The target is a bacterial cupin type-2 domain-containing protein.

Target sequence: MKILLKSVILFCMCISFQTINAQDKTYTIEDCVNTFSKDEAIPTKVGYQYWFADKDFLDGRTLKLSVVAPGKSTHAPHQHHEDEFFYVLEGTAKFYLNGKEVVVEANTSLYCPPNSMHGISNAGAIELKYLVIKKYEKQ

Starting antibody Fv, numbered sequentially along each chain: VH: QVELVQSGAEVKKPGESLKISCKGSGYKFTRVMVGWVRQAPGKGLEWMGIIHMLASRTRYSPSFQGQVTISADKSISTAYLQWSSLKASDTAMYYCATSKLSSAPLDYWGQGTLVTVSS VL: DIALTQPASVSGSPGQSITISCTGTSSDIGELDSVSWYQQHPGKAPKLMIYDEDLRPSGVSNRFSGSKSGNTASLTISGLQAEDEADYYCSSYNEDREIKVFGGGTKLTVL

Every structure and binding outcome here comes from computation, and none has been measured.

## Trial 1: Heavy position 57

We begin with heavy R57L, and predicted binding is much weaker. In the starting design, this CDR-H2 arginine lies against target Asp56 and hydrogen-bonds to the backbone of target Leu58, although it also sits near the like charge of target Lys138. Leucine cannot make that bond, and its branched shape may fit poorly. The variant has no reliable modelled pose, so the cause remains open. The start stays as our working design.

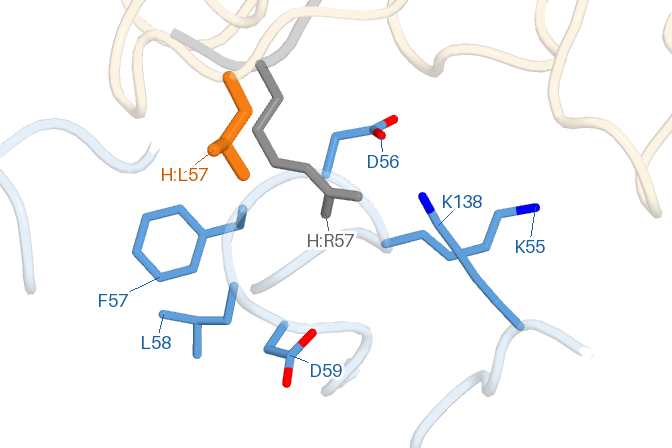
Heavy R57L, with the old side chain gray, the new one orange, and target residues including Asp56, Leu58 and Lys138 blue. Each close-up shows one of several predicted models, with close polar atoms joined by dashes; the discussion ignores those that don't recur across predictions.

## Trial 2: Light position 52

Next is light D52E, which leaves computed binding about level. The aspartate, in CDR-L2, only grazes target Lys45, and glutamate does the same. Keeping the charge while adding a little reach seems to offer nothing here, so we keep aspartate.

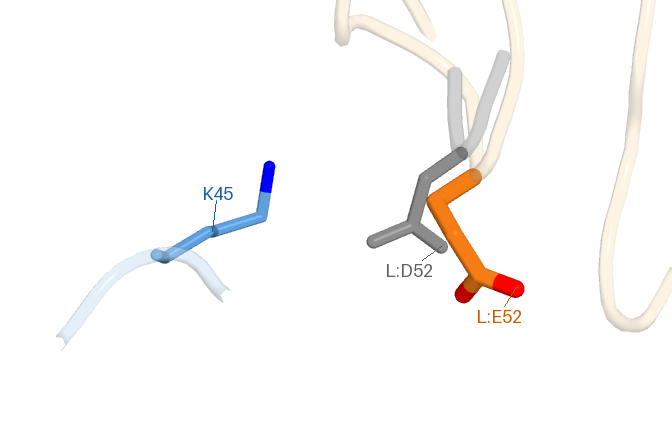
Light D52E beside target Lys45.

## Trial 3: Heavy 54 and light 98

Heavy L54Y + light E98R is strongly disfavored by the calculation. Heavy Leu54, in CDR-H2, nestles among target Tyr27, Asp31 and Phe57, while light Glu98, in CDR-L3, just reaches target Lys138. A tyrosine ring might crowd the first site, and arginine reverses the charge at the second. The model cannot place this variant with confidence, and this trial alone cannot divide the blame. Neither edit goes forward.

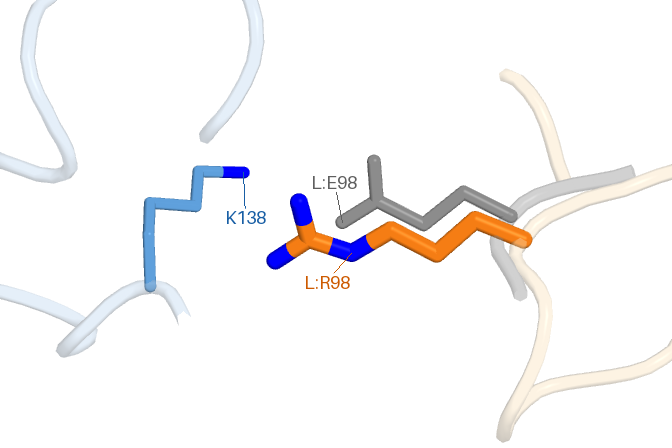
Light E98R near target Lys138, with the variant laid onto the earlier design's pose.

## Trial 4: Heavy 101 and light 52

With heavy L101W + light D52Q, the modelled interaction gets far weaker. Heavy Leu101, in CDR-H3, rests against target Ile42, Trp51 and Asp54, and tryptophan may simply be too large for that space. Meanwhile, glutamine at light 52 removes a negative charge near target Lys45. Either could contribute, and there is no dependable structure to check against. We drop both.

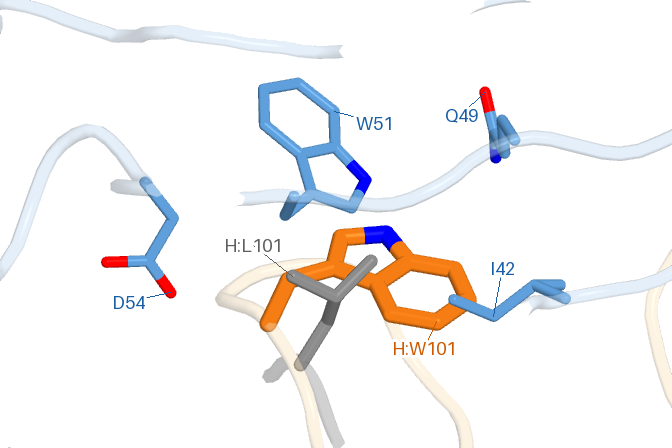
Heavy L101W with target Ile42, Gln49, Trp51 and Asp54.

## Trial 5: Heavy position 54

Heavy L54M makes the antibody less likely to bind, by the model. Methionine is hydrophobic too, but it is longer and more flexible, and the variant settles into no convincing pose. We can infer that the patch formed by target Tyr27, Asp31 and Phe57 prefers leucine's compact shape. Leucine stays.

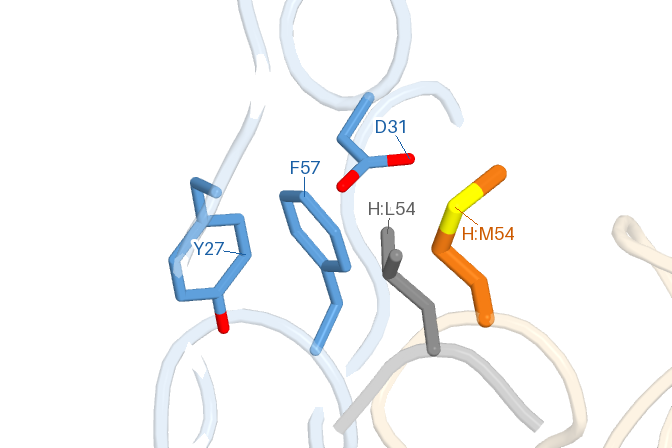
Heavy L54M among target Tyr27, Asp31 and Phe57.

## Trial 6: Heavy 57 and 101

Now take heavy R57M + heavy L101V: predicted binding is essentially unchanged. Methionine still lies against target Asp56 but gives up the backbone bond to target Leu58. Valine keeps target Trp51 and Asp54 but falls short of Ile42. Elsewhere, light Asp52 gains a salt bridge and a backbone hydrogen bond with target Lys45, which may offset those losses.

Notice what this suggests about trial 1. Methionine also lacks arginine's charge, so leucine's trouble at heavy 57 may be its shorter, branched shape. The working design stays as it is.

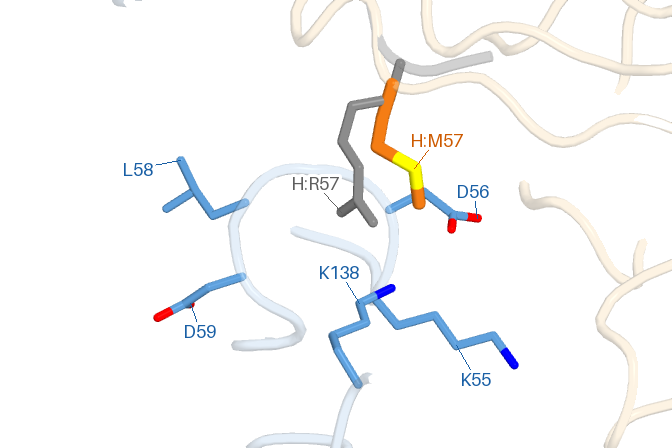
Heavy R57M with target residues including Asp56, Leu58 and Lys138.

## Trial 7: Light 51 and 55

For light Y51H + light L55K, computed binding goes down sharply. Light Tyr51, in the framework, and light Leu55, in CDR-L2, make only glancing contact with target Pro43, and the variant's placement is uncertain. Such faint contacts don't explain so large a drop. We keep both original residues.

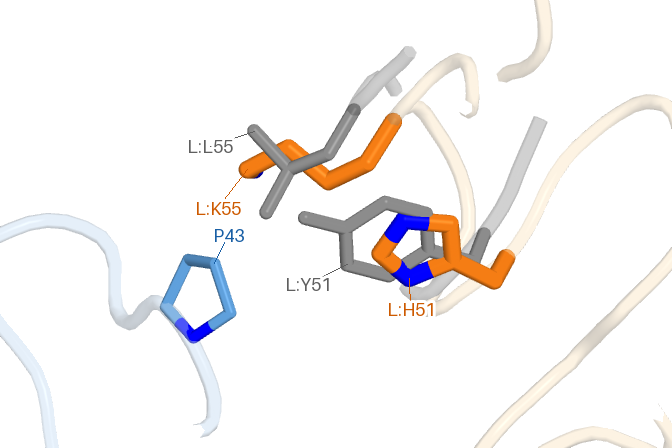
Light Y51H + light L55K around target Pro43.

## Trial 8: Heavy position 52

Heavy H52Y is disfavored by the calculation. The histidine, in CDR-H2, sits against target Asp56 and Phe57. Tyrosine offers a larger ring, and the model no longer finds a trustworthy arrangement for the complex. A reasonable reading is that room is limited here, and we leave the edit behind.

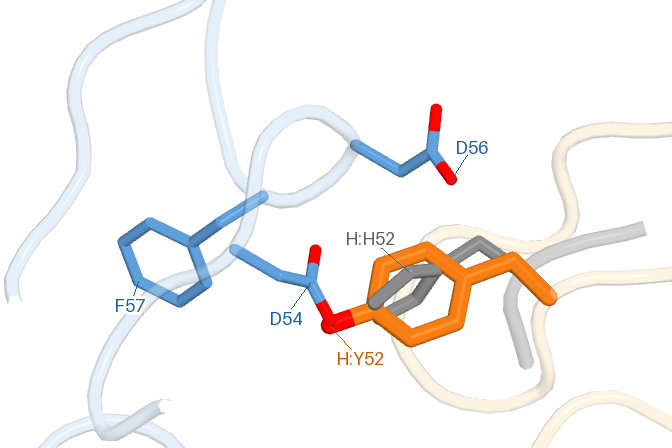
Heavy H52Y next to target Asp54, Asp56 and Phe57.

## Trial 9: Light position 98

On its own, light E98R leaves the modelled interaction about as strong as before. Where glutamate brushes target Lys138, arginine forms a salt bridge with target Asp56. Light Asp54 also pairs with target Lys45, while heavy Lys28 loses its hydrogen bond to target Tyr50. New salt bridges, then, need not add up to a net gain.

We don't keep the edit, but it helps us read trial 3, where heavy L54Y now looks like the main cause of the drop.

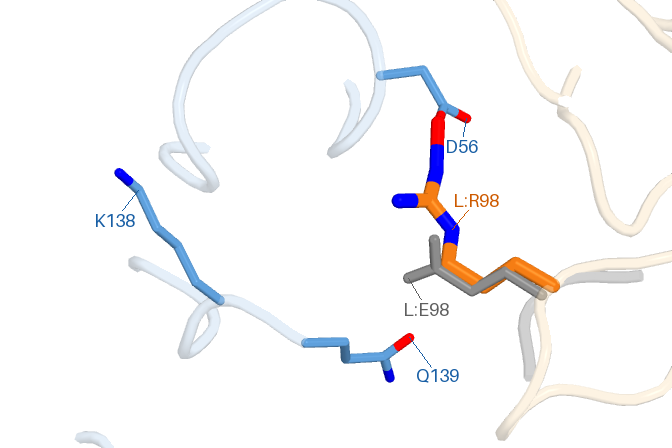
Light E98R with target Asp56, Lys138 and Gln139.

## Trial 10: Heavy position 33

With heavy M33Y, predicted binding is stronger. The methionine, in CDR-H1, simply leans on target Asp56. Tyrosine lies against both Asp54 and Asp56 of the target and hydrogen-bonds to them. That is the likely benefit, since carboxylates are good acceptors and methionine's side chain has nothing to donate.

The neighbours adjust too. Heavy Arg57 gains a bond to the backbone of target Asp56, heavy Arg59 comes near the like charge of target Lys55, and heavy His52, Leu54 and Leu101 each lose some packing. Heavy M33Y enters the working design.

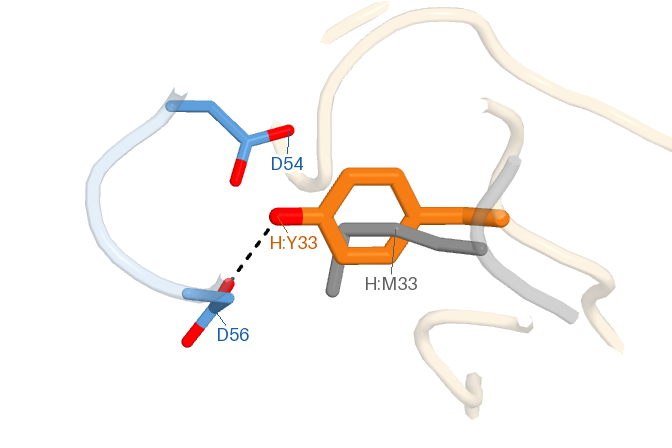
Heavy M33Y beside target Asp54 and Asp56.

## Trial 11: Heavy position 55

Heavy A55F leaves the design far less likely to bind, by the model. This CDR-H2 alanine skims target Tyr27, Asp56 and Phe57, which you might take for a gap waiting to be filled. Yet with phenylalanine no credible pose emerges, suggesting that the space takes a methyl group but not a ring. Alanine remains.

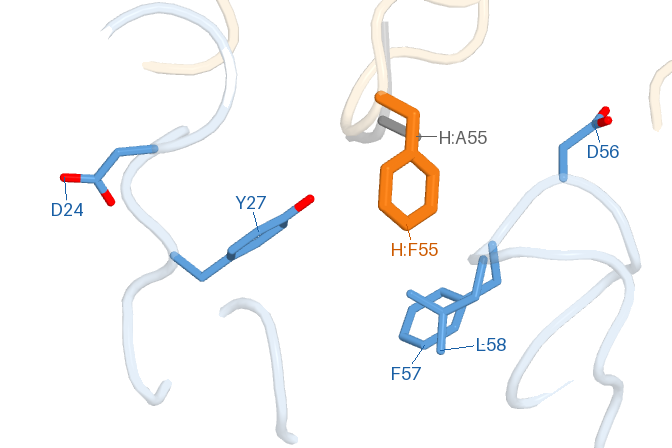
Heavy A55F with target residues including Tyr27, Asp56 and Phe57.

## Trial 12: Heavy position 32

The next edit is heavy V32R, and computed binding goes up. Valine at this CDR-H1 position has no lasting contact with the target, whereas arginine reaches target Glu40 and forms a salt bridge. Hydrogen bonds to the target backbone also appear, from heavy Lys74 to Thr26 and from heavy Lys100 to Asp39 and Ala41. The new charge pair plausibly helps both directly and by steadying that target loop. We carry it forward alongside heavy M33Y.

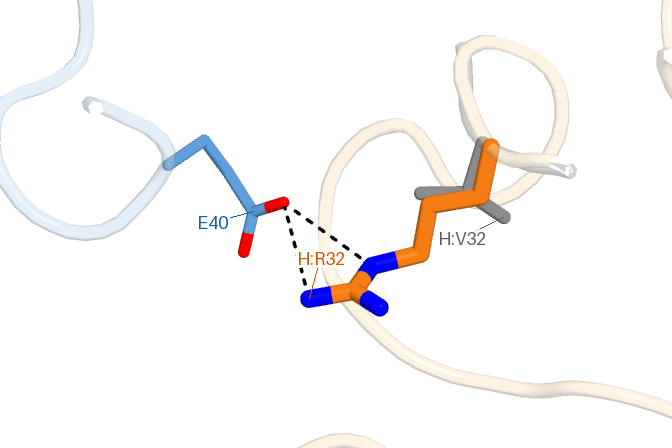
Heavy V32R and target Glu40.

## Trial 13: Heavy 27 and 33

Heavy Y27D + heavy Y33Q is neither favored nor disfavored to any clear degree. At heavy 27, in CDR-H1, aspartate gives up tyrosine's faint contact with target Ser37 and Glu40. At heavy 33, glutamine keeps the packing and hydrogen bond with target Asp56 but loses the bond to target Asp54.

Elsewhere, heavy Ser102 bonds to target Asp56 and heavy Lys28 and Ala55 gain packing, while light Glu98 loses a salt bridge to target Lys55. Another donor can apparently serve at heavy 33, at least in this pairing. The working design keeps its tyrosines.

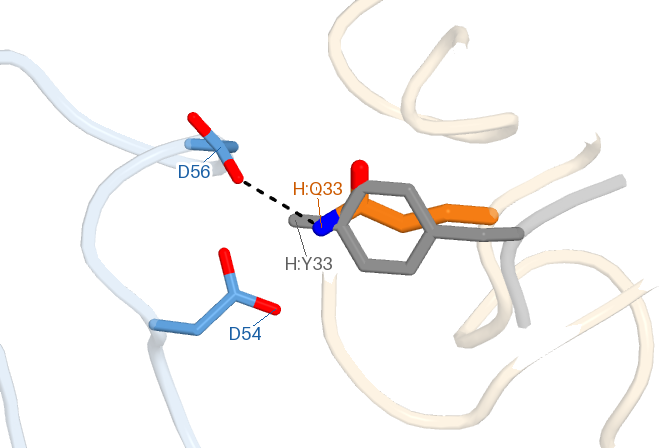
Heavy Y33Q beside target Asp54 and Asp56.

## Trial 14: Heavy position 100

After heavy K100P, the modelled interaction gets weaker. The CDR-H3 lysine runs along target Glu40 and Ile42 and hydrogen-bonds to the target backbone at Asp39 and Ala41. Proline, which has no donor, retains only the Ile42 contact. Heavy Lys28 also loses its bonds to target Asn34 and Thr35, so the edit seems to loosen a whole stretch of the interface. We keep lysine.

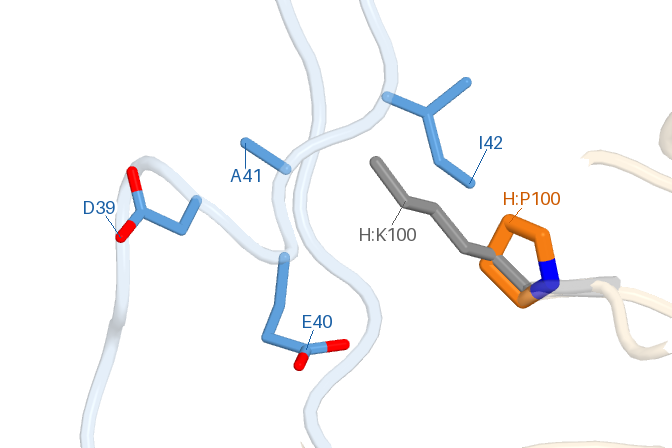
Heavy K100P with target Asp39, Glu40, Ala41 and Ile42.

## Trial 15: Heavy 52 and 104

Heavy H52A + heavy A104Q is favored by the calculation. At heavy 52, histidine's packing against target Asp56 dwindles to a slight touch. At heavy 104, in CDR-H3, alanine makes no consistent contact, but glutamine extends to lie against target Ile42. The salt bridge between light Glu98 and target Lys55 is lost.

The gain could come from the new packing, from relieved crowding at heavy 52, which would fit trial 8, or from both. Neither edit is tested alone, and both join the working design.

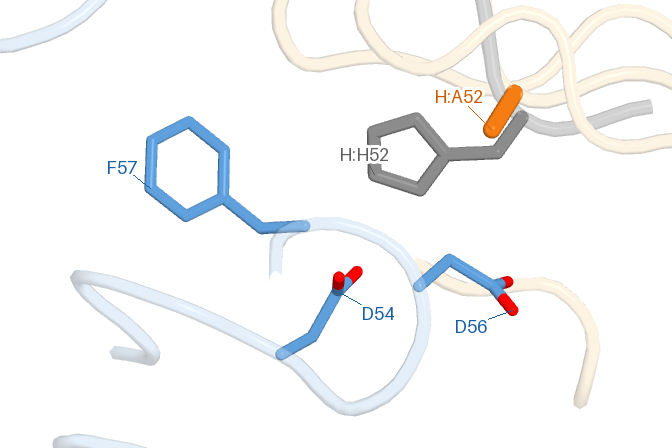
Heavy H52A near target Asp54, Asp56 and Phe57.

## Trial 16: Heavy 32 and 33

With heavy R32F + heavy Y33L, predicted binding is far weaker. Phenylalanine loses the salt bridge to target Glu40 and finds no stable contact in its place. Leucine cannot hydrogen-bond to target Asp54 or Asp56 and hardly reaches the latter. Heavy Lys100 also lets go of the backbone of target Asp39. We cannot separate the edits, but together they suggest that hydrocarbon side chains are poor partners for these acids. Neither is kept.

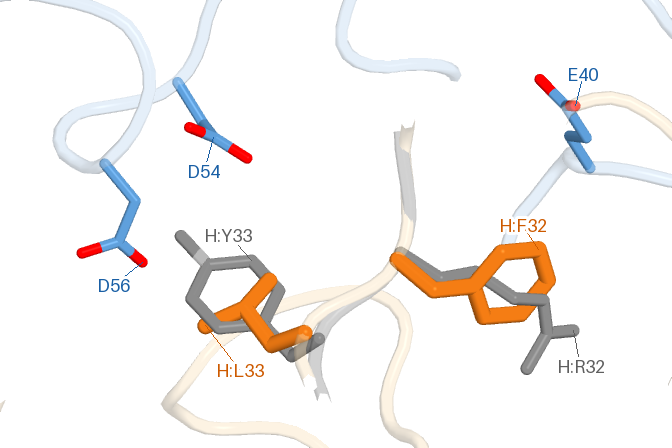
Heavy R32F + heavy Y33L with target Glu40, Asp54 and Asp56.

## What the predictions favor

The best design in the series carries heavy V32R + M33Y + H52A + A104Q, with the light chain unchanged, and its predicted binding is far stronger than that of the start.

Its sequence: VH: QVELVQSGAEVKKPGESLKISCKGSGYKFTRRYVGWVRQAPGKGLEWMGIIAMLASRTRYSPSFQGQVTISADKSISTAYLQWSSLKASDTAMYYCATSKLSSQPLDYWGQGTLVTVSS VL: DIALTQPASVSGSPGQSITISCTGTSSDIGELDSVSWYQQHPGKAPKLMIYDEDLRPSGVSNRFSGSKSGNTASLTISGLQAEDEADYYCSSYNEDREIKVFGGGTKLTVL

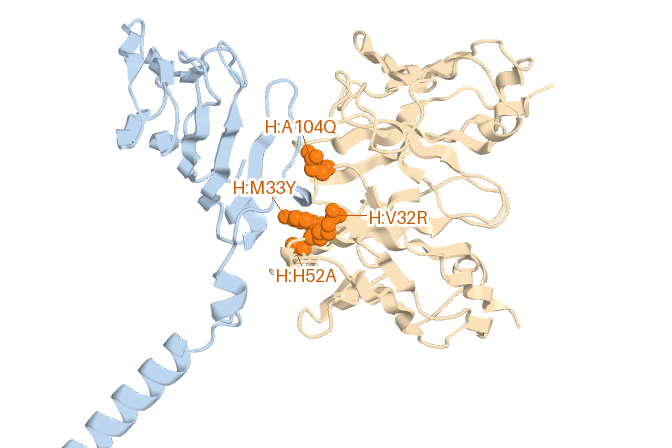
The whole final complex, with the target pale blue, the binder pale orange, and side chains that differ from the start as orange spheres.

So what does this target want? In the confidently modelled final interface, the heavy chain does nearly all the work, and the predictions favor positive charges and hydrogen-bond donors facing the target's acids. Heavy Arg32 pairs with target Glu40, heavy Arg59 with target Asp56, and heavy Lys74 with target Asp31. Heavy 33 does best with a donor such as tyrosine for target Asp54 and Asp56. The long side chains of heavy Lys28, Arg31, Arg57 and Lys100 bond to the target backbone, and light Asp54 adds a salt bridge to target Lys45.

For packing, the predictions favor moderate size: leucine at heavy 54 against target Phe57, and leucine at heavy 101 against target Ile42 and Trp51. They also favor alanine at heavy 52 when combined with glutamine at heavy 104.

They disfavor larger aromatic residues at heavy 52 and 55, and probably at heavy 54 and 101. They also weigh against methionine at heavy 54, leucine at heavy 57, proline at heavy 100, light Y51H + L55K, and trading the polar pair at heavy 32 and 33 for hydrophobic side chains.